# Fitting a nanobody to an Amphi-Trp protein

How can a binder cover greasy side chains while also satisfying the charges and backbone groups around them? Burying hydrocarbon is generally favorable, but a polar group stripped of water needs a new partner. This site on an Amphi-Trp domain-containing protein from Salinigranum poses both problems, mixing aromatic, aliphatic and charged residues across strands, loops and a helix.

All structures and binding outcomes here are computed, not measured.

Target sequence: MTDTDLPDDDTQRLIDRVREELDARSDVERFEVRPADTPGVVATVEGDGGTEHYHVTLERHPDGETKLHWATLGEEPGN

Starting nanobody: QVQLQESGGGLVQAGGSLRLSCAASGNISSLNGVGWYRQAPGKERELVASIILRRFRNYADSVKGRFTISRDNAKNTVYLQMNSLKPEDTAVYYCAASSVGSVDLLTLTESDYDYWGQGTQVTVSS

In silico complex, binder last:
């Protein structure tokens, strides 16, 4: 790949949705969202108290709704 | 095992301020949900404020802009700063904590909280 590796459409939609969620929060100063090595994305969130990393996936519920599922990956050391 | 003890409650006039503290006897920094609930006489217990996954703060609509949740991991303590208090804020306030590792909506339900304090009374006179 001489250009960038672009996420597939589902992953890009997940990135966009996670960015929208984080952008709406006043308790988030900076963030970065990128594809994970596994299904989902990794959100790196910086704010009051340091930097946290989250694995975020999209979960489909039986009623047809989809919801973000957040799991902590931990804090960076030395913060 | 985490044990929680609230302090800072009392009687205050409307428009006043109080700061509640929740001291933990265990390592609260590893808990992925901490929050404050309150229960007024004759009402169900309701969420006031929470910090979820160590980062994401939530507030009941009735307290937004007036209350601020914070935590100090070095002191193993969670705080609730309550400003512009109203008589309808009168309740017993409970500190709660949860060890859940993941969430769907950056919130928790009451049943997700594993540890509870005994409560501290806040009374706001008009």
């Amino acid at each position: 790949m001489t250009d960038t590796d672009l996420p597939d459409d589902d992953t890009q939609r997940l990135i966009d949705r996670v960015r929208e969620e984080l952008d709406a929060r006043s308790d988030v100063e900076r963030f970065e969202v990128r594809p994970a090595d596994t299904p989902g994305v990794v959100a790196t969130v910086e704010g009051d108290g340091g930097t946290e990393h989250y694995h975020v996936t999209l979960e489909r519920h039986p009623d047809g709704e989809t919801k973000l599922h957040w799991a902590t990956l931990g804090e960076e050391p030395g913060n | 095992q985490v044990q929680l003890q609230e302090s800072g409650g009392g009687l205050v006039q409307a428009g006043g301020s109080l700061r509640l503290s929740c001291a933990a006897s265990g390592n609260i920094s590893s808990l992925n949900g901490v929050g404050w609930y309150r229960q007024a006489p004759g009402k169900e217990r309701e969420l006031v404020a929470s910090i979820i996954l160590r980062r994401f703060r939530n507030y009941a609509d009735s307290v937004k802009g007036r209350f601020t949740i914070s935590r100090d991991n070095a002191k193993n303590t969670v705080y609730l700063q309550m400003n512009s208090l109203k008589p309808e804020d009168t309740a017993v306030y409970y500190c709660a904590a949860s060890s859940v590792g993941s969430v769907d909506l950056l919130t928790l339900t009451e049943s997700d909280y594993d540890y509870w304090g005994q409560g501290t009374q806040v009374t706001v006179s008009s």

Residues are numbered sequentially along each chain, without an antibody numbering scheme. Each round mutates the binder's CDR2 or CDR3 loop, or both, starting from the best design so far, called the template.

## Round 1

What happens with F56N and R57Y, neighbors in CDR2?

Result: Predicted affinity decreases sharply, and the template stays. Binder Phe56 normally nestles among target Leu22, Arg25, Val28 and Tyr54, while binder Arg57 makes backbone hydrogen bonds to target Arg25 and Asp27. The variant cannot be placed reliably. Losing the hydrophobic ring is a plausible cause, but neither mutation is tested alone.

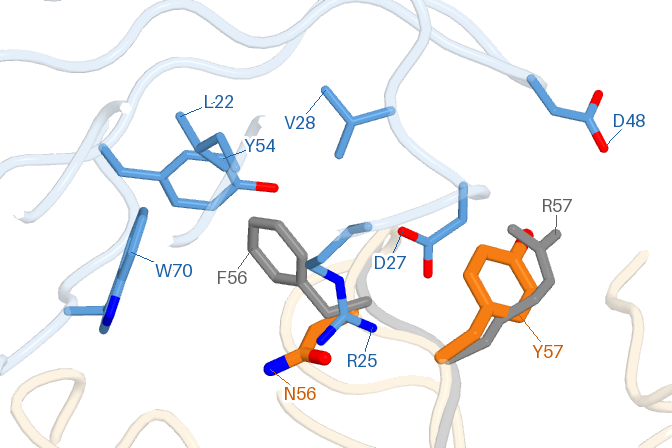
F56N and R57Y on the earlier pose, with old side chains gray, new ones orange, and target residues including Leu22, Arg25 and Tyr54 blue. Throughout, dashed lines are the polar contacts of just the one model drawn; some don't hold up in repeat predictions, and the text doesn't count them.

## Round 2

How does the binder respond to R54K in CDR2 and L106W in CDR3?

Result: Predicted affinity decreases, so both are dropped. Binder position 54 only grazes the target as either arginine or lysine. Binder Leu106 rests against target Trp70, whereas the bulkier tryptophan merely brushes target Arg25. Binder Leu105 takes up contact with Trp70, but binder Ser102 loses its hydrogen bond to target His69.

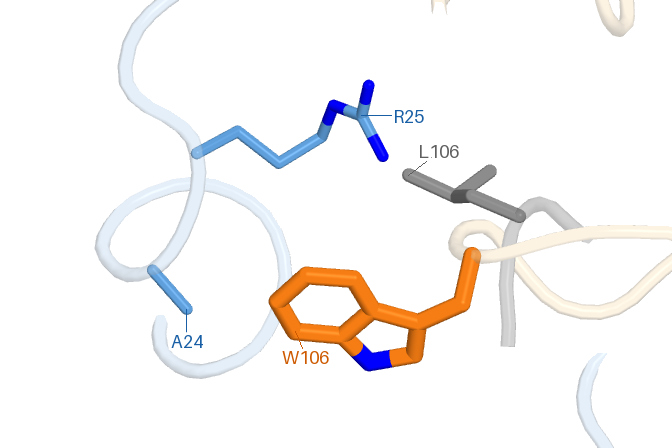
L106W beside target Ala24 and Arg25.

## Round 3

What do N58T in CDR2 and S102Y in CDR3 do?

Result: The pair decreases predicted affinity and is set aside. Binder position 58 stays at the fringe of target Arg25. Binder Ser102 hydrogen-bonds to target His69 and touches Ala71; tyrosine lies against target Lys67 and His69 without that bond. Binder Asp104 also loses its bond to His69, suggesting that the large ring disturbs a close polar fit.

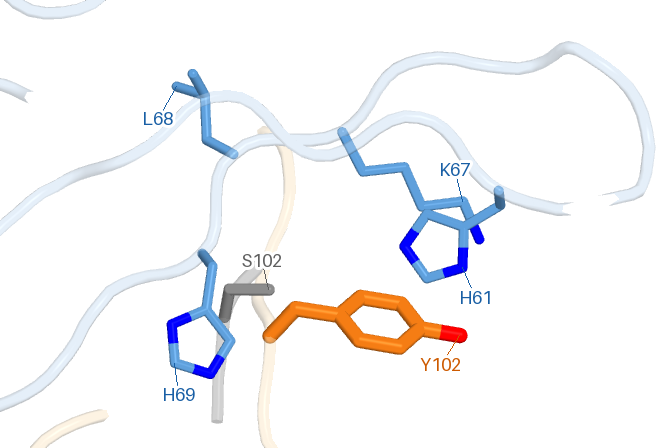
S102Y near target His61, Lys67 and His69.

## Round 4

What follows from L53G in CDR2 with V103N in CDR3?

Result: There is a large decrease in predicted affinity, and neither is kept. Binder Leu53 contacts target Tyr54 and Trp70, with a backbone hydrogen bond to the former, and binder Val103 pairs its backbone with that of Trp70. No dependable pose emerges for the variant. Glycine removes a hydrophobic side chain and asparagine favors strand geometry less than valine, so either could contribute.

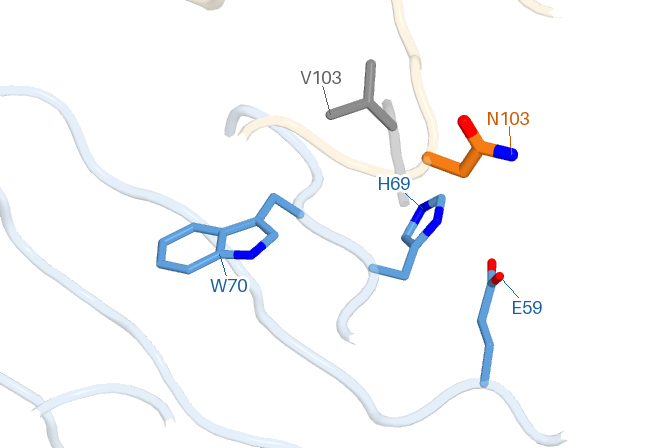
V103N near target Glu59, His69 and Trp70.

## Round 5

How do S102Q and L106H, both in CDR3, fare?

Result: Predicted affinity decreases, leaving the template unchanged. Binder Gln102 still touches target His69, but binder positions 102 and 104 both stop hydrogen-bonding to it. Binder His106 gives up target Trp70 and only skims Glu21 and Arg25. Binder Leu105 again meets Trp70, apparently without making up for the losses.

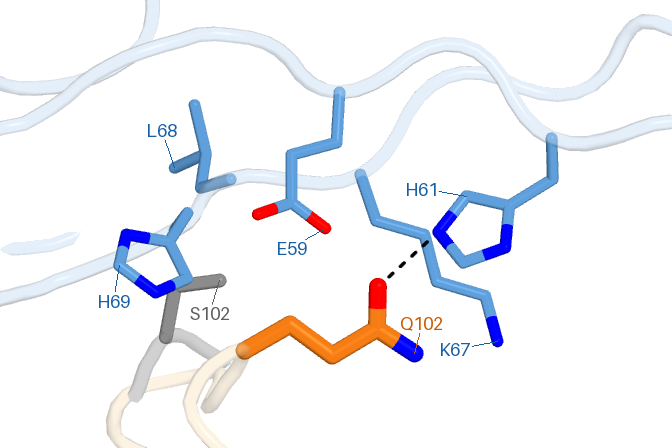
S102Q near target Glu59, Lys67 and His69.

## Round 6

What is the effect of D104T and L106P in CDR3?

Result: Together they decrease predicted affinity, and the template stands. Binder Asp104 hydrogen-bonds to target His69 but sits near target Glu59, another negative charge. Threonine removes that repulsion, instead touching target Lys67 and bonding to the backbone of Leu68. Binder Pro106 loses leucine's contact with target Trp70, which may outweigh any benefit.

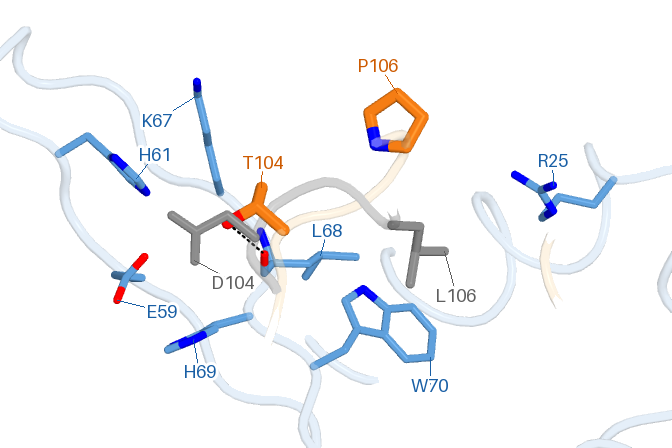
D104T and L106P with target Arg25, Glu59, Lys67, Leu68 and Trp70.

## Round 7

What about G101S with D104T, also in CDR3?

Result: Predicted affinity increases, and this variant becomes the template. Binder Gly101 hardly reaches the target, but serine there forms a backbone-to-backbone hydrogen bond with target Thr72, perhaps because it restrains the loop. Binder Thr104 keeps the bond to target His69, touches Lys67 and hydrogen-bonds to Glu59, turning a like-charged neighbor into a partner. Either mutation, or both, could account for the gain.

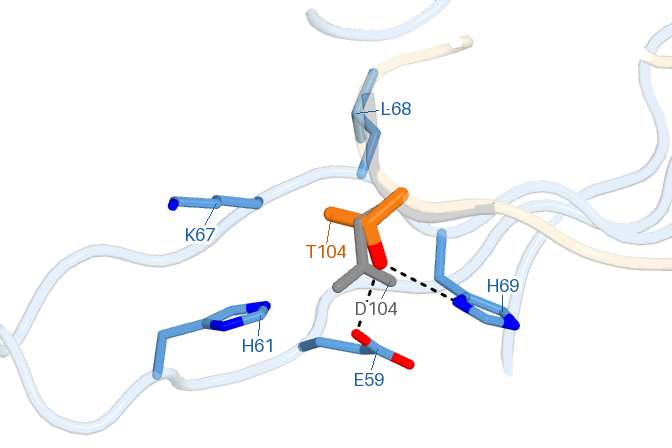
D104T among target Glu59, Lys67 and His69.

## Round 8

With binder Ser101 and Thr104 carried forward, what do F56L and L106K do?

Result: Predicted affinity decreases steeply, and both are discarded. The variant's position on the target is uncertain, so its contacts are unknown. Leucine may underfill the space between target Leu22 and Tyr54, while lysine puts a charge where binder Leu106 meets target Trp70.

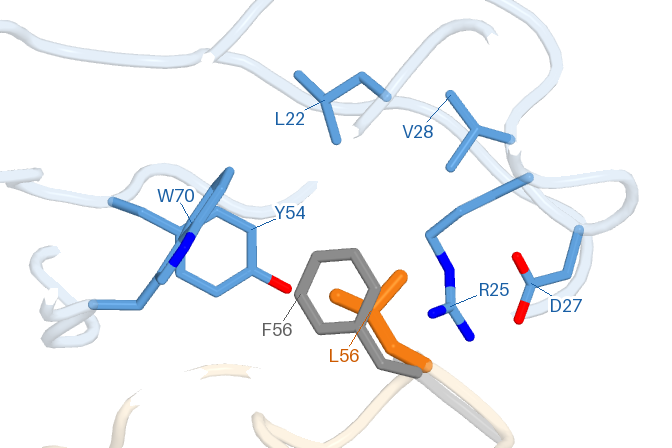
F56L near target Leu22, Arg25, Val28 and Tyr54.

## Round 9

How does F56L behave alongside L106P?

Result: The decrease in predicted affinity is large, so the template holds. Binder Leu56 touches target Tyr54 and Trp70 but misses Leu22, Arg25 and Val28, which phenylalanine reaches. Binder Pro106 leaves target Trp70, and binder Arg57 loses its backbone bond to target Asp27. Thinner packing in both loops is a likely explanation.

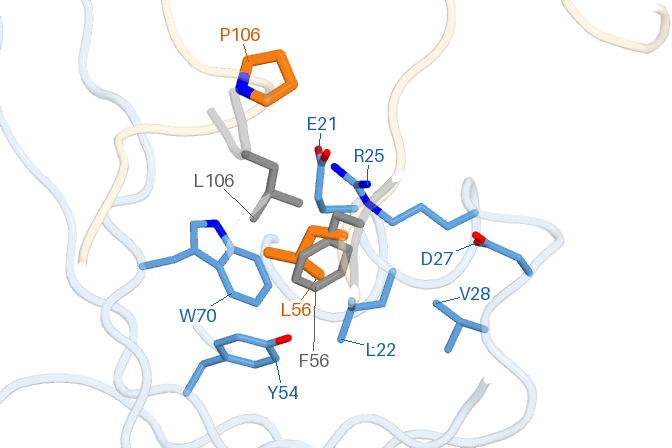
F56L and L106P with target Glu21, Leu22, Arg25, Tyr54 and Trp70.

## Round 10

What comes of L53I and F56L within CDR2?

Result: Predicted affinity decreases greatly, and neither carries forward. With no trustworthy pose, the new contacts cannot be read. Both replacements remain hydrophobic, which suggests that the surface around target Tyr54 selects for shape as well as greasiness.

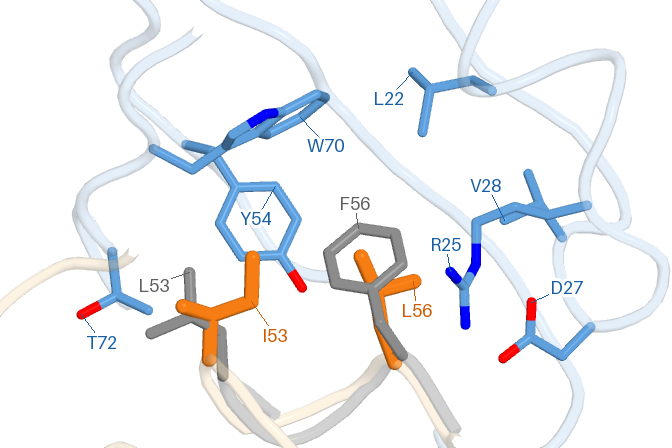
L53I and F56L near target Leu22, Tyr54 and Trp70.

## Round 11

What happens when S102N and L106Q put two amides into CDR3?

Result: They sharply decrease predicted affinity and are dropped. Binder Asn102 touches target His69 without serine's hydrogen bond, and binder Gln106 trades target Trp70 for a glancing contact with Glu21. Binder Ser101 also loses its backbone bond to target Thr72. Gains elsewhere, including a salt bridge from binder Arg55 to target Glu52, apparently cannot compensate.

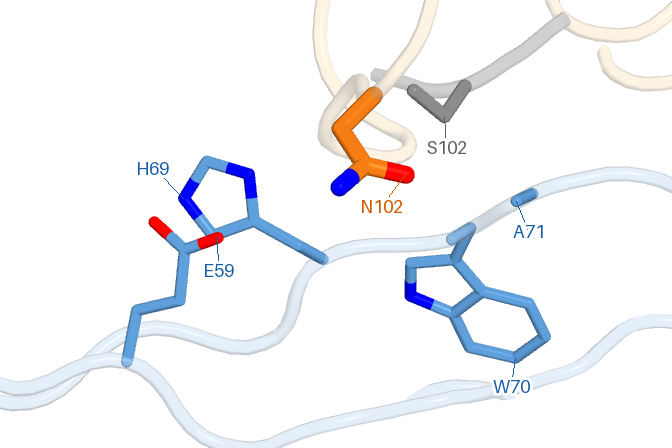
S102N beside target His69, Trp70 and Ala71.

## Round 12

How does the template take F56L with S102A?

Result: Predicted affinity decreases by a wide margin, and the template remains. Binder Leu56 retains only target Tyr54 among phenylalanine's partners. Binder Ala102 still fits against target His69 and Ala71 but has no hydroxyl for hydrogen bonding, and the bond between binder Ser101 and target Thr72 disappears. Both mutations may contribute.

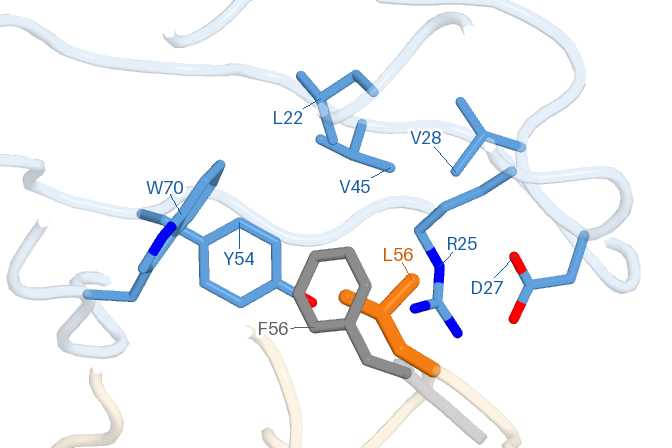
F56L with target Leu22, Val28, Val45 and Tyr54.

## Round 13

What do the aromatic substitutions R55F and L106Y bring?

Result: A large decrease in predicted affinity follows, so neither stays. Binder Arg55 lies along target Val45 and Gly47 and bonds to the backbones of Asp48 and Gly50; phenylalanine exchanges those bonds for broader packing. Binder Tyr106 loses target Trp70, while binder Ser101 and Ser102 lose their bonds to target Thr72 and His69. The damage may therefore lie largely in CDR3.

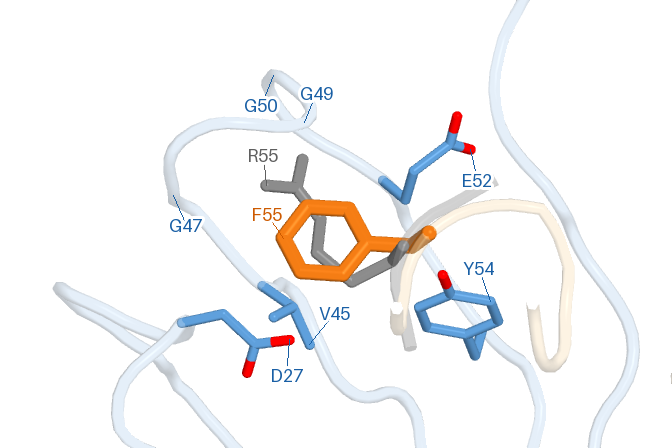
R55F beside target Val45, Gly47, Gly49 and Glu52.

## Round 14

Where do L53M and T104K lead?

Result: Predicted affinity decreases strongly, and the template is retained. The variant has no reliable placement, so contacts cannot explain the result. Lysine might attract target Glu59, but it replaces a compact hydrogen-bonding group beside the target's positive Lys67. Methionine may also fit target Tyr54 and Trp70 less well than leucine.

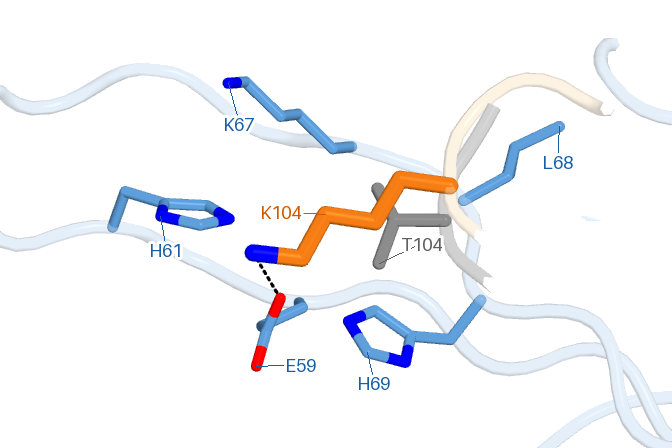
T104K near target Glu59, Lys67 and His69.

## Round 15

What changes with R57L and S102T?

Result: Predicted affinity decreases, and both are left behind. Binder Leu57 preserves the backbone bonds to target Arg25 and Asp27. Binder Thr102 has a hydroxyl, yet lies against target Trp70 and Ala71 instead of bonding to His69. Binder Ser101 and Thr104 lose their bonds to target Thr72 and Glu59, so even an added methyl group may shift the loop.

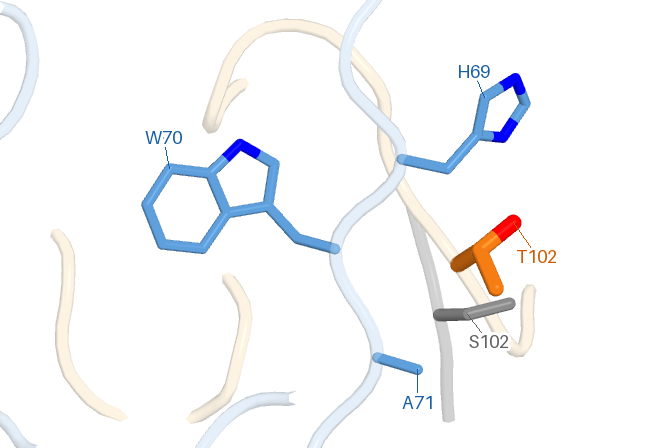
S102T beside target His69, Trp70 and Ala71.

## Round 16

How do R55L in CDR2 and L105G in CDR3 affect the binder?

Result: The pair increases predicted affinity and joins the template. Binder Leu55 gives up arginine's hydrogen bonds but keeps target Val45 and Gly47 and adds Glu52, suggesting that nonpolar packing suffices here. Binder Gly105 loses leucine's contact with target Lys67 while retaining a backbone bond to Leu68, and binder Thr104 gains packing against target Glu59. The contributions of the two mutations cannot be separated.

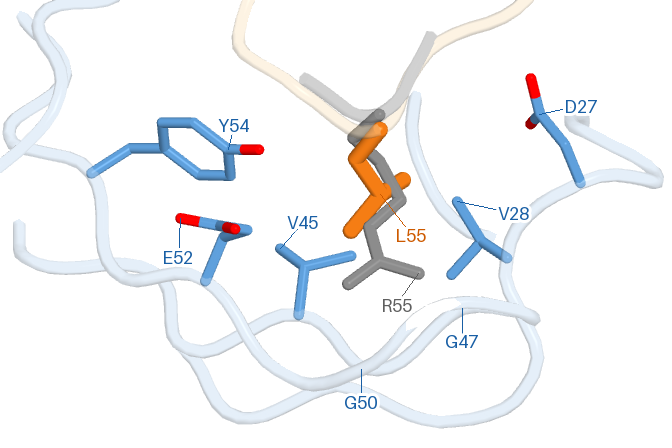
R55L beside target Val45, Gly47 and Glu52.

## Which design comes out best?

The round 16 design, carrying R55L, G101S, D104T and L105G, ranks highest. Its predicted affinity is far above that of the start, and its interface is modelled with confidence.

Final nanobody: QVQLQESGGGLVQAGGSLRLSCAASGNISSLNGVGWYRQAPGKERELVASIILRLFRNYADSVKGRFTISRDNAKNTVYLQMNSLKPEDTAVYYCAASSVSSVTGLTLTESDYDYWGQGTQVTVSS

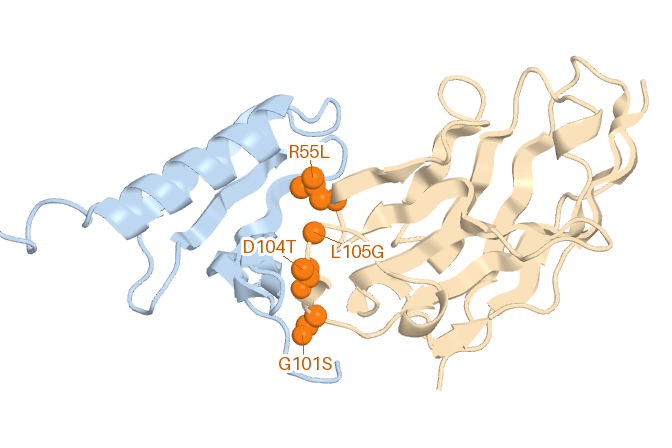
The final complex, with the target pale blue, the binder pale orange and side chains that differ from the start as orange spheres.

## What does this target want from a binder?

In CDR2, the predictions favor well-fitted hydrophobic side chains. Binder Leu53 and Phe56 cover target Tyr54 and Trp70, with the phenyl ring also reaching target Leu22, Arg25 and Val28. Binder Leu55 covers target Val45 and Gly47. Around them, binder Arg57 supplies backbone bonds, binder Asn58 bonds to target Arg25, and binder Arg54 forms a salt bridge with target Glu75.

In CDR3, they favor backbone pairing along a target strand, from binder Ser101, Val103 and Gly105 to target Thr72, Trp70 and Leu68 respectively. Between these sit small, neutral hydroxyl side chains: binder Ser102 for target His69 and binder Thr104 for target Glu59. Binder Leu106 completes the packing on target Trp70.

The predictions disfavor shrinking binder Phe56, replacing binder Leu53, Ser102 or Leu106, and probably placing a charge at binder position 104. Because the mutations come in pairs, each preference is an inference, best supported by the repeated losses at binder positions 56, 102 and 106.